# Fitting a minibinder to DNA polymerase III subunit gamma/tau

The binder covers a largely helical surface on DNA polymerase III subunit gamma/tau from Roseobacter. Leucines and alanines lie there among polar and positively charged side chains, and neighboring strands add arginines and a histidine. The binder is an 89-residue miniprotein that meets this surface with three helices.

Target sequence: MKFSTQEVMAVPIQQAFDLLTEFSELEQAARRRGAQIQRLDALDGPAVGMQWMAVFVHRNRGRRVEVLLTELIAPHVIGVDFTSQGIKGQSRVELLALSPQRTRVMVSLEMRPGTLAARLLLQSLKIAKARLTERYKARVAQYLKELELKAEWQRPGED

Starting binder sequence: EEEEEEEEFEEIIKDFTKEELEEGKEELREHFVDEEEYFRDMYFELKELAEETGDPEAEEDAEFYKPIAKSYKKLYKKRVKQLKELLKQ

Predicted structure:
């Protein structure tokens, strides 16, 4: 099962990459949405091999997602692998400079079930794929807009 | 279509041994209560919140969970029954 979307950020490509790799900010964003986030590595700064355990709790039940940073090719590529409940997946962000001040951000997500139970669970989700796609696009667009606004507040020399 | 879903199921089970089908059946049974209950509970909680507050975002979220919960309930019952029949042989 695959999802993809693209947006344009009104920032230079290196700034877009830096914003998207501020992983401490991503961790805080996830916590605000109710996730329990733990770093599973001791790496300092953005680097391949960074690893997270995310737990989403509802009514004394936890859903665990493990995330591994697998690609970090400045300023063009950010890739992660994730695993949850017998589903393995990959998310990838690709950046393309459209101009000195505009960057296209292409985001993709692929889920690959490995177990029988995971394959049957994903079969159940196919009915909702159109709604899942629409929600995916909206969440990415909203997040990238938030990063754009953050970039405006960080600009030095504002009058 | 239901025919495409059944063809996909038949292709899926071909990739697994009898032992793996037994393990998958038990795993699905153990998780069905958790997964279907989760999505069903989320739907009703958000639906109640939408009725109490008039919040359109809560209504949209409830309508997001509803079809997923229905799909899990329907396919789970069907797949467990099919696997039980296969494994009786």
């Amino acid at each position: 099962m695959k999802f993809s979307t693209q947006e344009v950020m009104a920032v230079p490509i290196q700034q877009a990459f830096d914003l998207l790799t501020e992983f401490s900010e991503l961790e805080q964003a996830a916590r605000r949405r109710g996730a329990q986030i733990q770093r599973l590595d001791a790496l300092d700064g953005p680097a391949v091999g960074m690893q997270w355990m995310a737990v989403f709790v509802h009514r004394n039940r936890g859903r665990r997602v493990e995330v591994l940073l697998t690609e970090l090719i400045a300023p063009h590529v950010i890739g992660v692998d994730f695993t949850s409940q017998g589903i393995k997946g990959q998310s990838r962000v690709e950046l393309l400079a459209l101009s000195p001040q505009r960057t296209r951000v292409m985001v993709s997500l692929e889920m690959r079930p490995g177990t029988l139970a995971a394959r049957l669970l994903l079969q159940s989700l196919k009915i909702a794929k159109a709604r899942l796609t629409e929600r995916y696009k909206a969440r990415v667009a909203q997040y990238l807009k938030e990063l754009e606004l953050k970039a405006e507040w960080q600009r030095p020399g504002e009058d | 279509e239901e025919e495409e879903e059944e063809e996909e199921f038949e292709e899926i089970i071909k990739d697994f041994t009898k032992e793996e089908l037994e393990e998958g059946k038990e795993e699905l049974r153990e998780h069905f209560v958790d997964e279907e209950e989760y999505f069903r509970d989320m739907y009703f909680e958000l639906k109640e919140l939408a009725e109490e507050t008039g919040d359109p975002e809560a209504e949209e979220d409830a309508e997001f969970y509803k079809p997923i919960a229905k799909s899990y309930k329907k396919l789970y019952k069907k797949r467990v029954k099919q696997l039980k029949e296969l494994l009786k042989q």

Every structure and outcome here comes from prediction, and no binding has been measured. Each step applies one or more edits to the working design, the best binder so far, and is judged against it.

## The target's leucine patch and its surroundings

The first step changes Ile12 to Asp in the binder's first helix, where the isoleucine rests against the target's Arg119. The variant ranks better and becomes the working design. Asp12 forms a salt bridge with Arg119, and nearby binder residues change partners: Glu8 leaves the target's Gln123 and Lys126 for Arg119, while Glu5 pairs with Lys126. A carboxylate probably complements the arginine better than a hydrocarbon does.

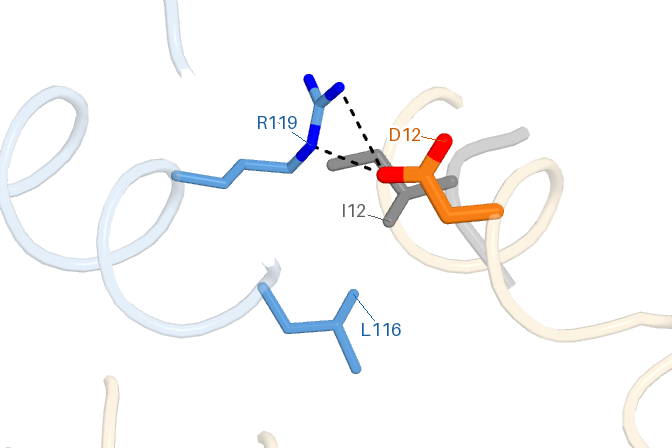
Ile12 to Asp near the target's Leu116 and Arg119, with the old binder overlaid on the new pose, the old side chain gray, the new one orange and target residues blue. Dashes in these pictures mark polar contacts in a single prediction; only those that persist from model to model count as bonds in the text.

Next come Gly24 to Tyr, Leu28 to Tyr and Tyr38 to Trp, all in the binder's second helix. On the target, Gly24 grazes Leu116, Leu28 covers Leu116, Ala117 and Leu120, and Tyr38 meets His58 and Arg63. The combination underperforms in silico and is dropped. Tyr24 lies against Leu116, Tyr28 keeps the leucine's partners, and Trp38 adds the target's Phe56, Arg61 and Gly62. However, the binder's Phe9 and Ile13 lose Leu116, so the added bulk may displace existing packing.

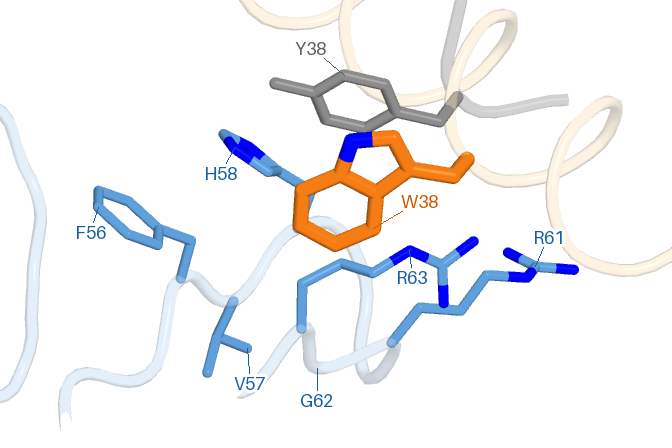
Tyr38 to Trp among the target's Phe56, His58, Arg61 and Arg63.

Arg79 to Met replaces a residue of the binder's third helix that leans on the target's Leu120 and hydrogen-bonds to its Gln123. Predicted binding is sharply reduced, and Arg79 stays. The variant cannot be placed reliably on the target, so its contacts are unknown. Methionine lacks arginine's charge and hydrogen-bond donors, which suggests that this position needs more than a long side chain.

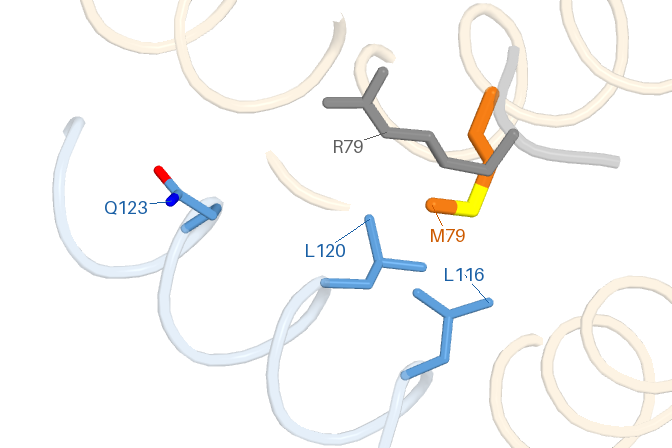
Arg79 to Met beside the target's Leu116, Leu120 and Gln123.

The following step combines Leu28 to Ile, Glu37 to Ser and Phe64 to Leu. Leu28 sits on the target's Leu116, Ala117 and Leu120, Glu37 pairs with its Arg61, and Phe64, in the third helix, spans its Arg131, Leu132 and Arg135. The ranking hardly moves, and the working design stands. Ile28 gives up Ala117, Ser37 replaces the salt bridge with a hydrogen bond, and Leu64 retains only Arg131. Taken together, these sparser contacts appear to be tolerated.

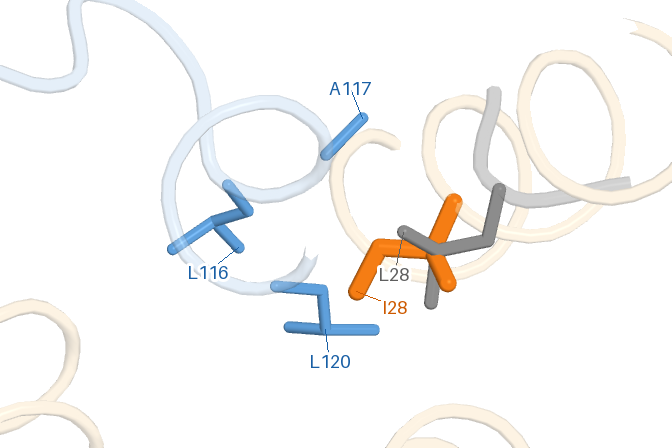
Leu28 to Ile against the target's Leu116, Ala117 and Leu120.

His31 to Phe alters a second-helix residue that touches the target's Ala117. This variant comes out far behind in the prediction and is discarded. No dependable bound arrangement emerges to explain why. Possibly the larger ring does not fit, or the polar nitrogens of histidine are needed here.

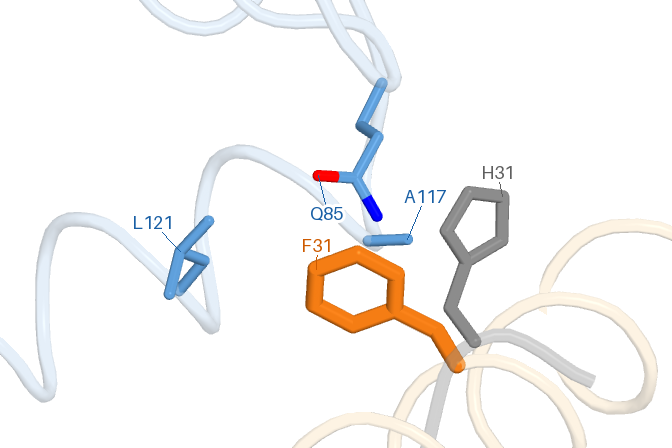
His31 to Phe with the target's Gln85, Ala117 and Leu121.

## Along the target from Gln123 to Arg135

Glu5 to Met removes a charge from the binder's first helix, where the glutamate touches the target's Gln123 and forms a salt bridge with its Lys126. Predicted binding is improved, and the edit is carried forward. Met5 lies along both residues and has a backbone hydrogen bond with Gln123. The binder's Glu8 regains Gln123 and Lys126, while its Tyr76 takes over from Arg79 against the target's Leu120. The likely benefit is a division of labor, with methionine covering the hydrocarbon stems of the polar side chains and Glu8 serving their tips.

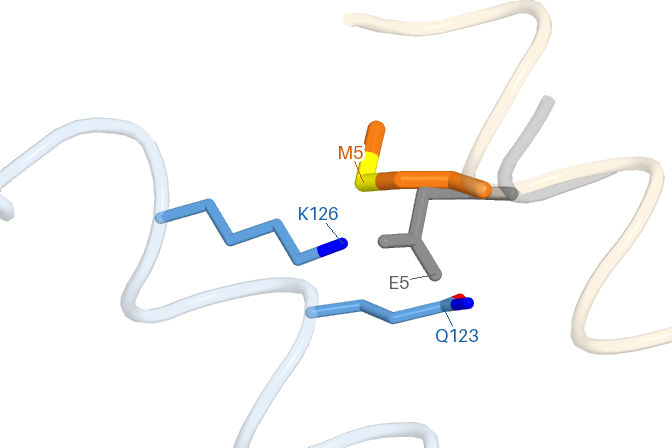
Glu5 to Met alongside the target's Gln123 and Lys126.

Another step joins His31 to Phe, Glu60 to Lys and Arg79 to Met. His31 touches the target's Ala117, Glu60 in the third helix has a salt bridge and a backbone hydrogen bond with its Arg131, and Arg79 bonds to its Gln123. The set ranks far worse and is rejected, yielding no trustworthy complex. Lys60 might repel Arg131, but the other two edits each cause a large drop alone, so its share is unknown.

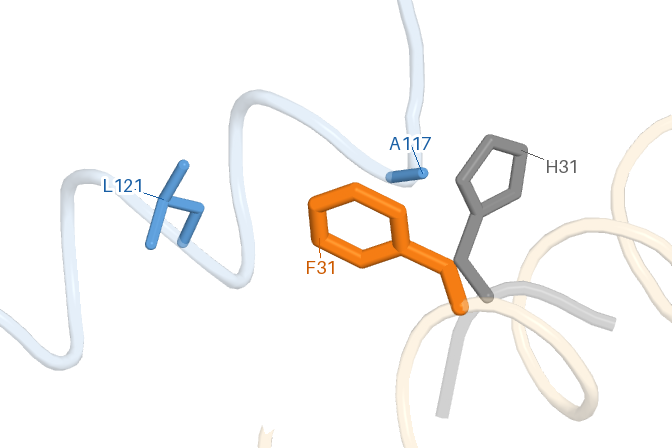
His31 to Phe near the target's Ala117 and Leu121.

Glu30 to Ala, Phe64 to Met and Ser71 to Asn are then made together. Glu30, in the second helix, has no lasting partner on the target; in the third, Phe64 covers the target's Arg131, Leu132 and Arg135, and Ser71 meets its Ser124. The variant outperforms the working design in silico and replaces it.

Ala30 still makes no steady contact. Met64 trades Arg135 for the target's Ala128, and Asn71 hydrogen-bonds to the backbone of Ser124 while touching the target's Ile127. The binder's Glu57 also engages Arg131, although its Glu60 comes near the like-charged target Glu134. A flexible methionine and a longer polar side chain may fit this helix more closely, but no single edit can take the credit.

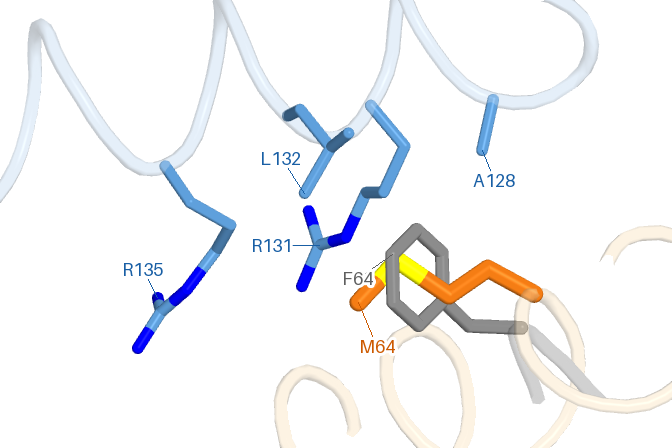
Phe64 to Met among the target's Ala128, Arg131, Leu132 and Arg135.

## The strand edge and the center of the site

Asp34 to Asn neutralizes a second-helix residue that only brushes the target's Arg61. Predicted binding is essentially unchanged, so Asp34 remains. Asn34 is just as marginal a partner for the arginine, which probably explains why the charge matters little.

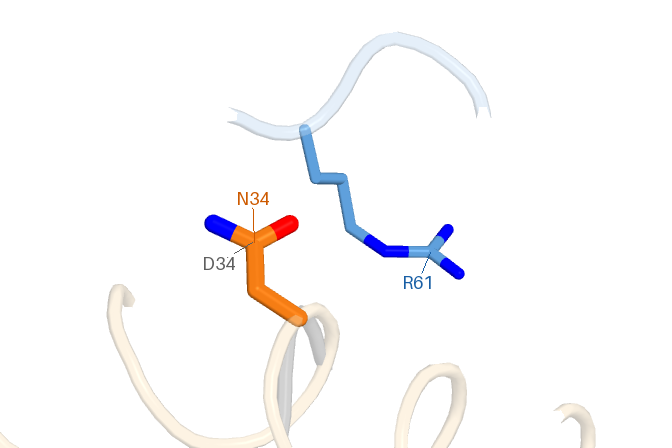
Asp34 to Asn next to the target's Arg61.

Leu75 to Ile moves the branch point of a third-helix side chain nestled against the target's Leu120, Gln123 and Ser124. The two designs come out about level, and leucine is retained. Ile75 keeps the same partners. Elsewhere, gains such as binder Phe9 against target Leu120 accompany the loss of the salt bridge from binder Glu45 to target Arg59. Either aliphatic shape seems adequate.

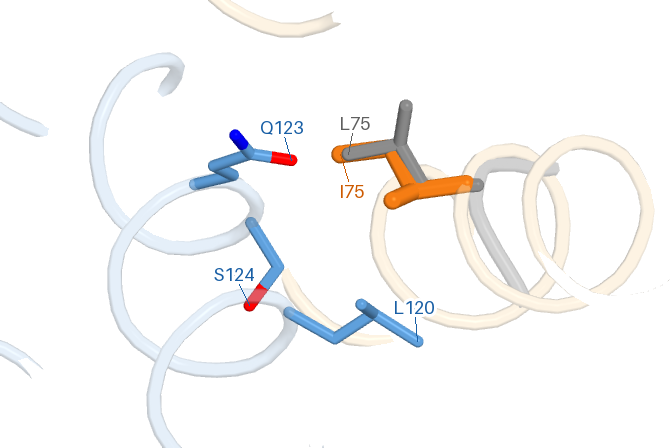
Leu75 to Ile facing the target's Leu120, Gln123 and Ser124.

The next edits are Asp12 to Glu, Tyr72 to Ala and Tyr76 to Trp. Asp12 touches the target's Leu116 and pairs with its Arg119. From the third helix, Tyr72 covers the target's Leu120, Leu121 and Ser124, and Tyr76 also meets Leu120. The variant underperforms by a wide margin in silico and is set aside. Glu12 keeps the salt bridge and Trp76 keeps Leu120, whereas Ala72 loses both leucines and scarcely reaches Ser124. The missing ring is the likeliest cause, though the edits are not separated and the binder's Glu8 also loses its bond to target Gln123.

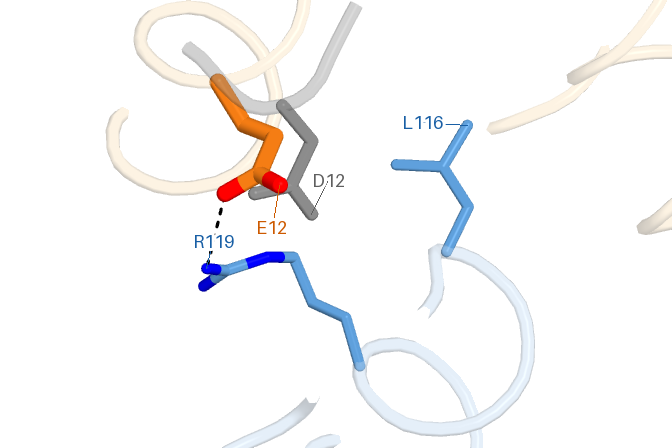
Asp12 to Glu beside the target's Leu116 and Arg119.

Glu27 to Phe, Ile68 to Leu and Tyr76 to Glu share a step. Glu27, in the second helix, hydrogen-bonds to the target's Thr115 and to the backbone of its Leu116 and Ala117. Ile68 rests on the target's Leu125 and Ala128, and Tyr76 on its Leu120. The result ranks far worse, and none of the edits is kept. Its placement is too uncertain to show new contacts. Glu27 probably caps the exposed backbone amides at the start of the target helix, which phenylalanine cannot do, and Glu76 would put a charge against a leucine. Either could contribute.

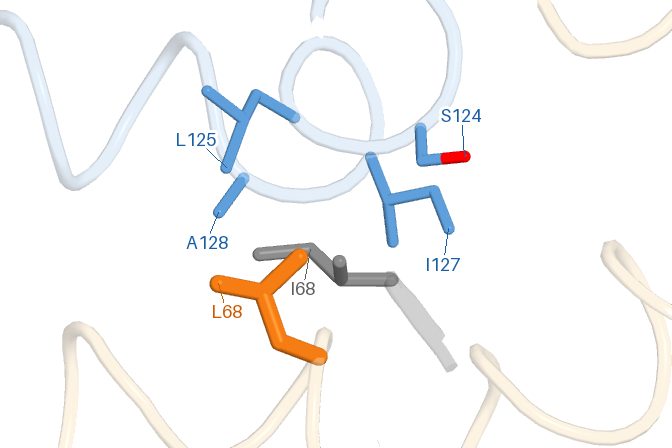
Ile68 to Leu with the target's Ser124, Leu125, Ile127 and Ala128.

## Beneath the binder's third helix

Met64 to Gln puts an amide where methionine touches the target's Ala128, Arg131 and Leu132. It comes out behind in the prediction, and Met64 stays. Gln64 holds only Arg131. Leucine showed the same narrow contact without a net penalty, albeit alongside other edits, so the cost may lie more in polarity near a nonpolar patch than in lost contact alone.

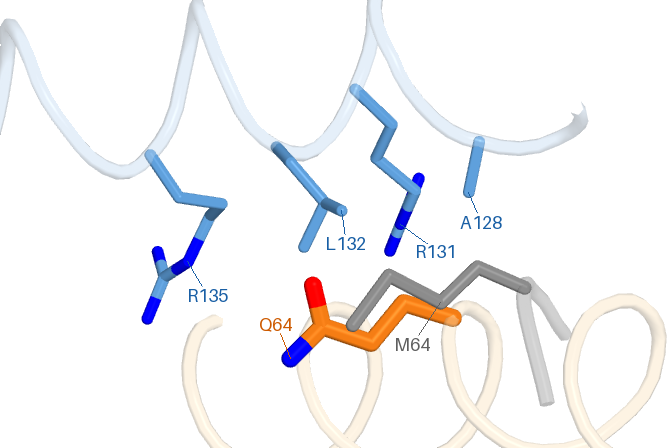
Met64 to Gln near the target's Ala128, Arg131, Leu132 and Arg135.

Tyr72 to Arg exchanges the ring lying over the target's Leu120, Leu121 and Ser124 for a long, charged side chain. Predicted binding is reduced, and the tyrosine is kept. Arg72 reaches only Ser124. Like alanine, it loses both leucines, supporting the inference that the ring's nonpolar packing is what matters here.

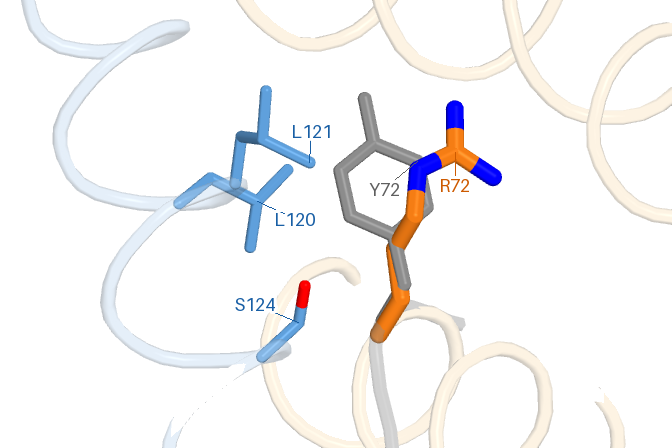
Tyr72 to Arg over the target's Leu120, Leu121 and Ser124.

Ile68 to Val shortens a side chain that meets the target's Leu125 and Ala128. The variant ranks about the same and is not adopted. Val68 keeps Leu125 but loses Ala128, and the binder's Pro67 parts from the target's Ile127. Those lost contacts seem to contribute little.

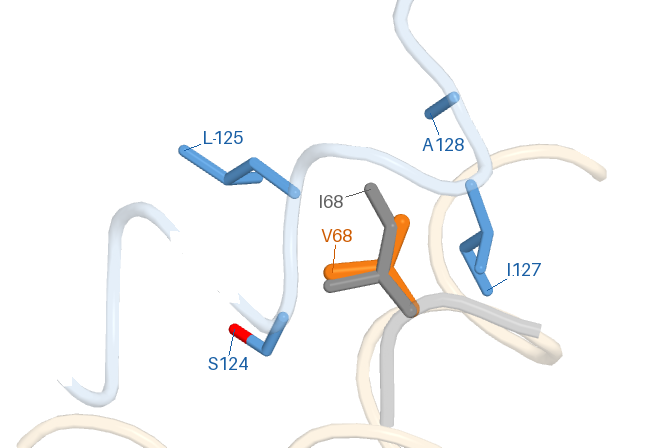
Ile68 to Val beside the target's Ser124, Leu125, Ile127 and Ala128.

## The whole interface

The best design carries Glu5 to Met, Ile12 to Asp, Glu30 to Ala, Phe64 to Met and Ser71 to Asn. It ranks far better than the starting binder, and its interface is predicted with confidence.

Final binder sequence: EEEEMEEEFEEDIKDFTKEELEEGKEELRAHFVDEEEYFRDMYFELKELAEETGDPEAEEDAEMYKPIAKNYKKLYKKRVKQLKELLKQ

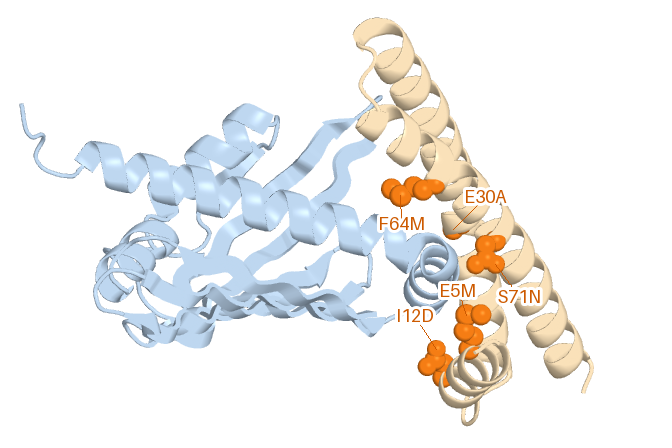
The final complex, with the target pale blue, the binder pale orange and side chains that differ from the start as orange spheres.

The predictions favor a binder that covers the target's leucines with nonpolar groups and meets the surrounding positive charges with acids. On the binder, that means an aromatic ring at position 72, aliphatic side chains at 28, 68 and 75, where shape has some latitude, and a nonpolar residue such as methionine at 64. Along the polar border, they favor Asp12 opposite the target's Arg119, and Met5 beside its Lys126 with Glu8 supplying the countercharge. Asn71 belongs to a favorable combination, though its own effect is untested.

The predictions also favor keeping the binder's His31 and Arg79 and, less certainly, Glu27 and Tyr76. They weigh against phenylalanine at 31, methionine at 79, glutamine at 64, a small or positively charged residue at 72, and enlarging positions 24, 28 and 38 together.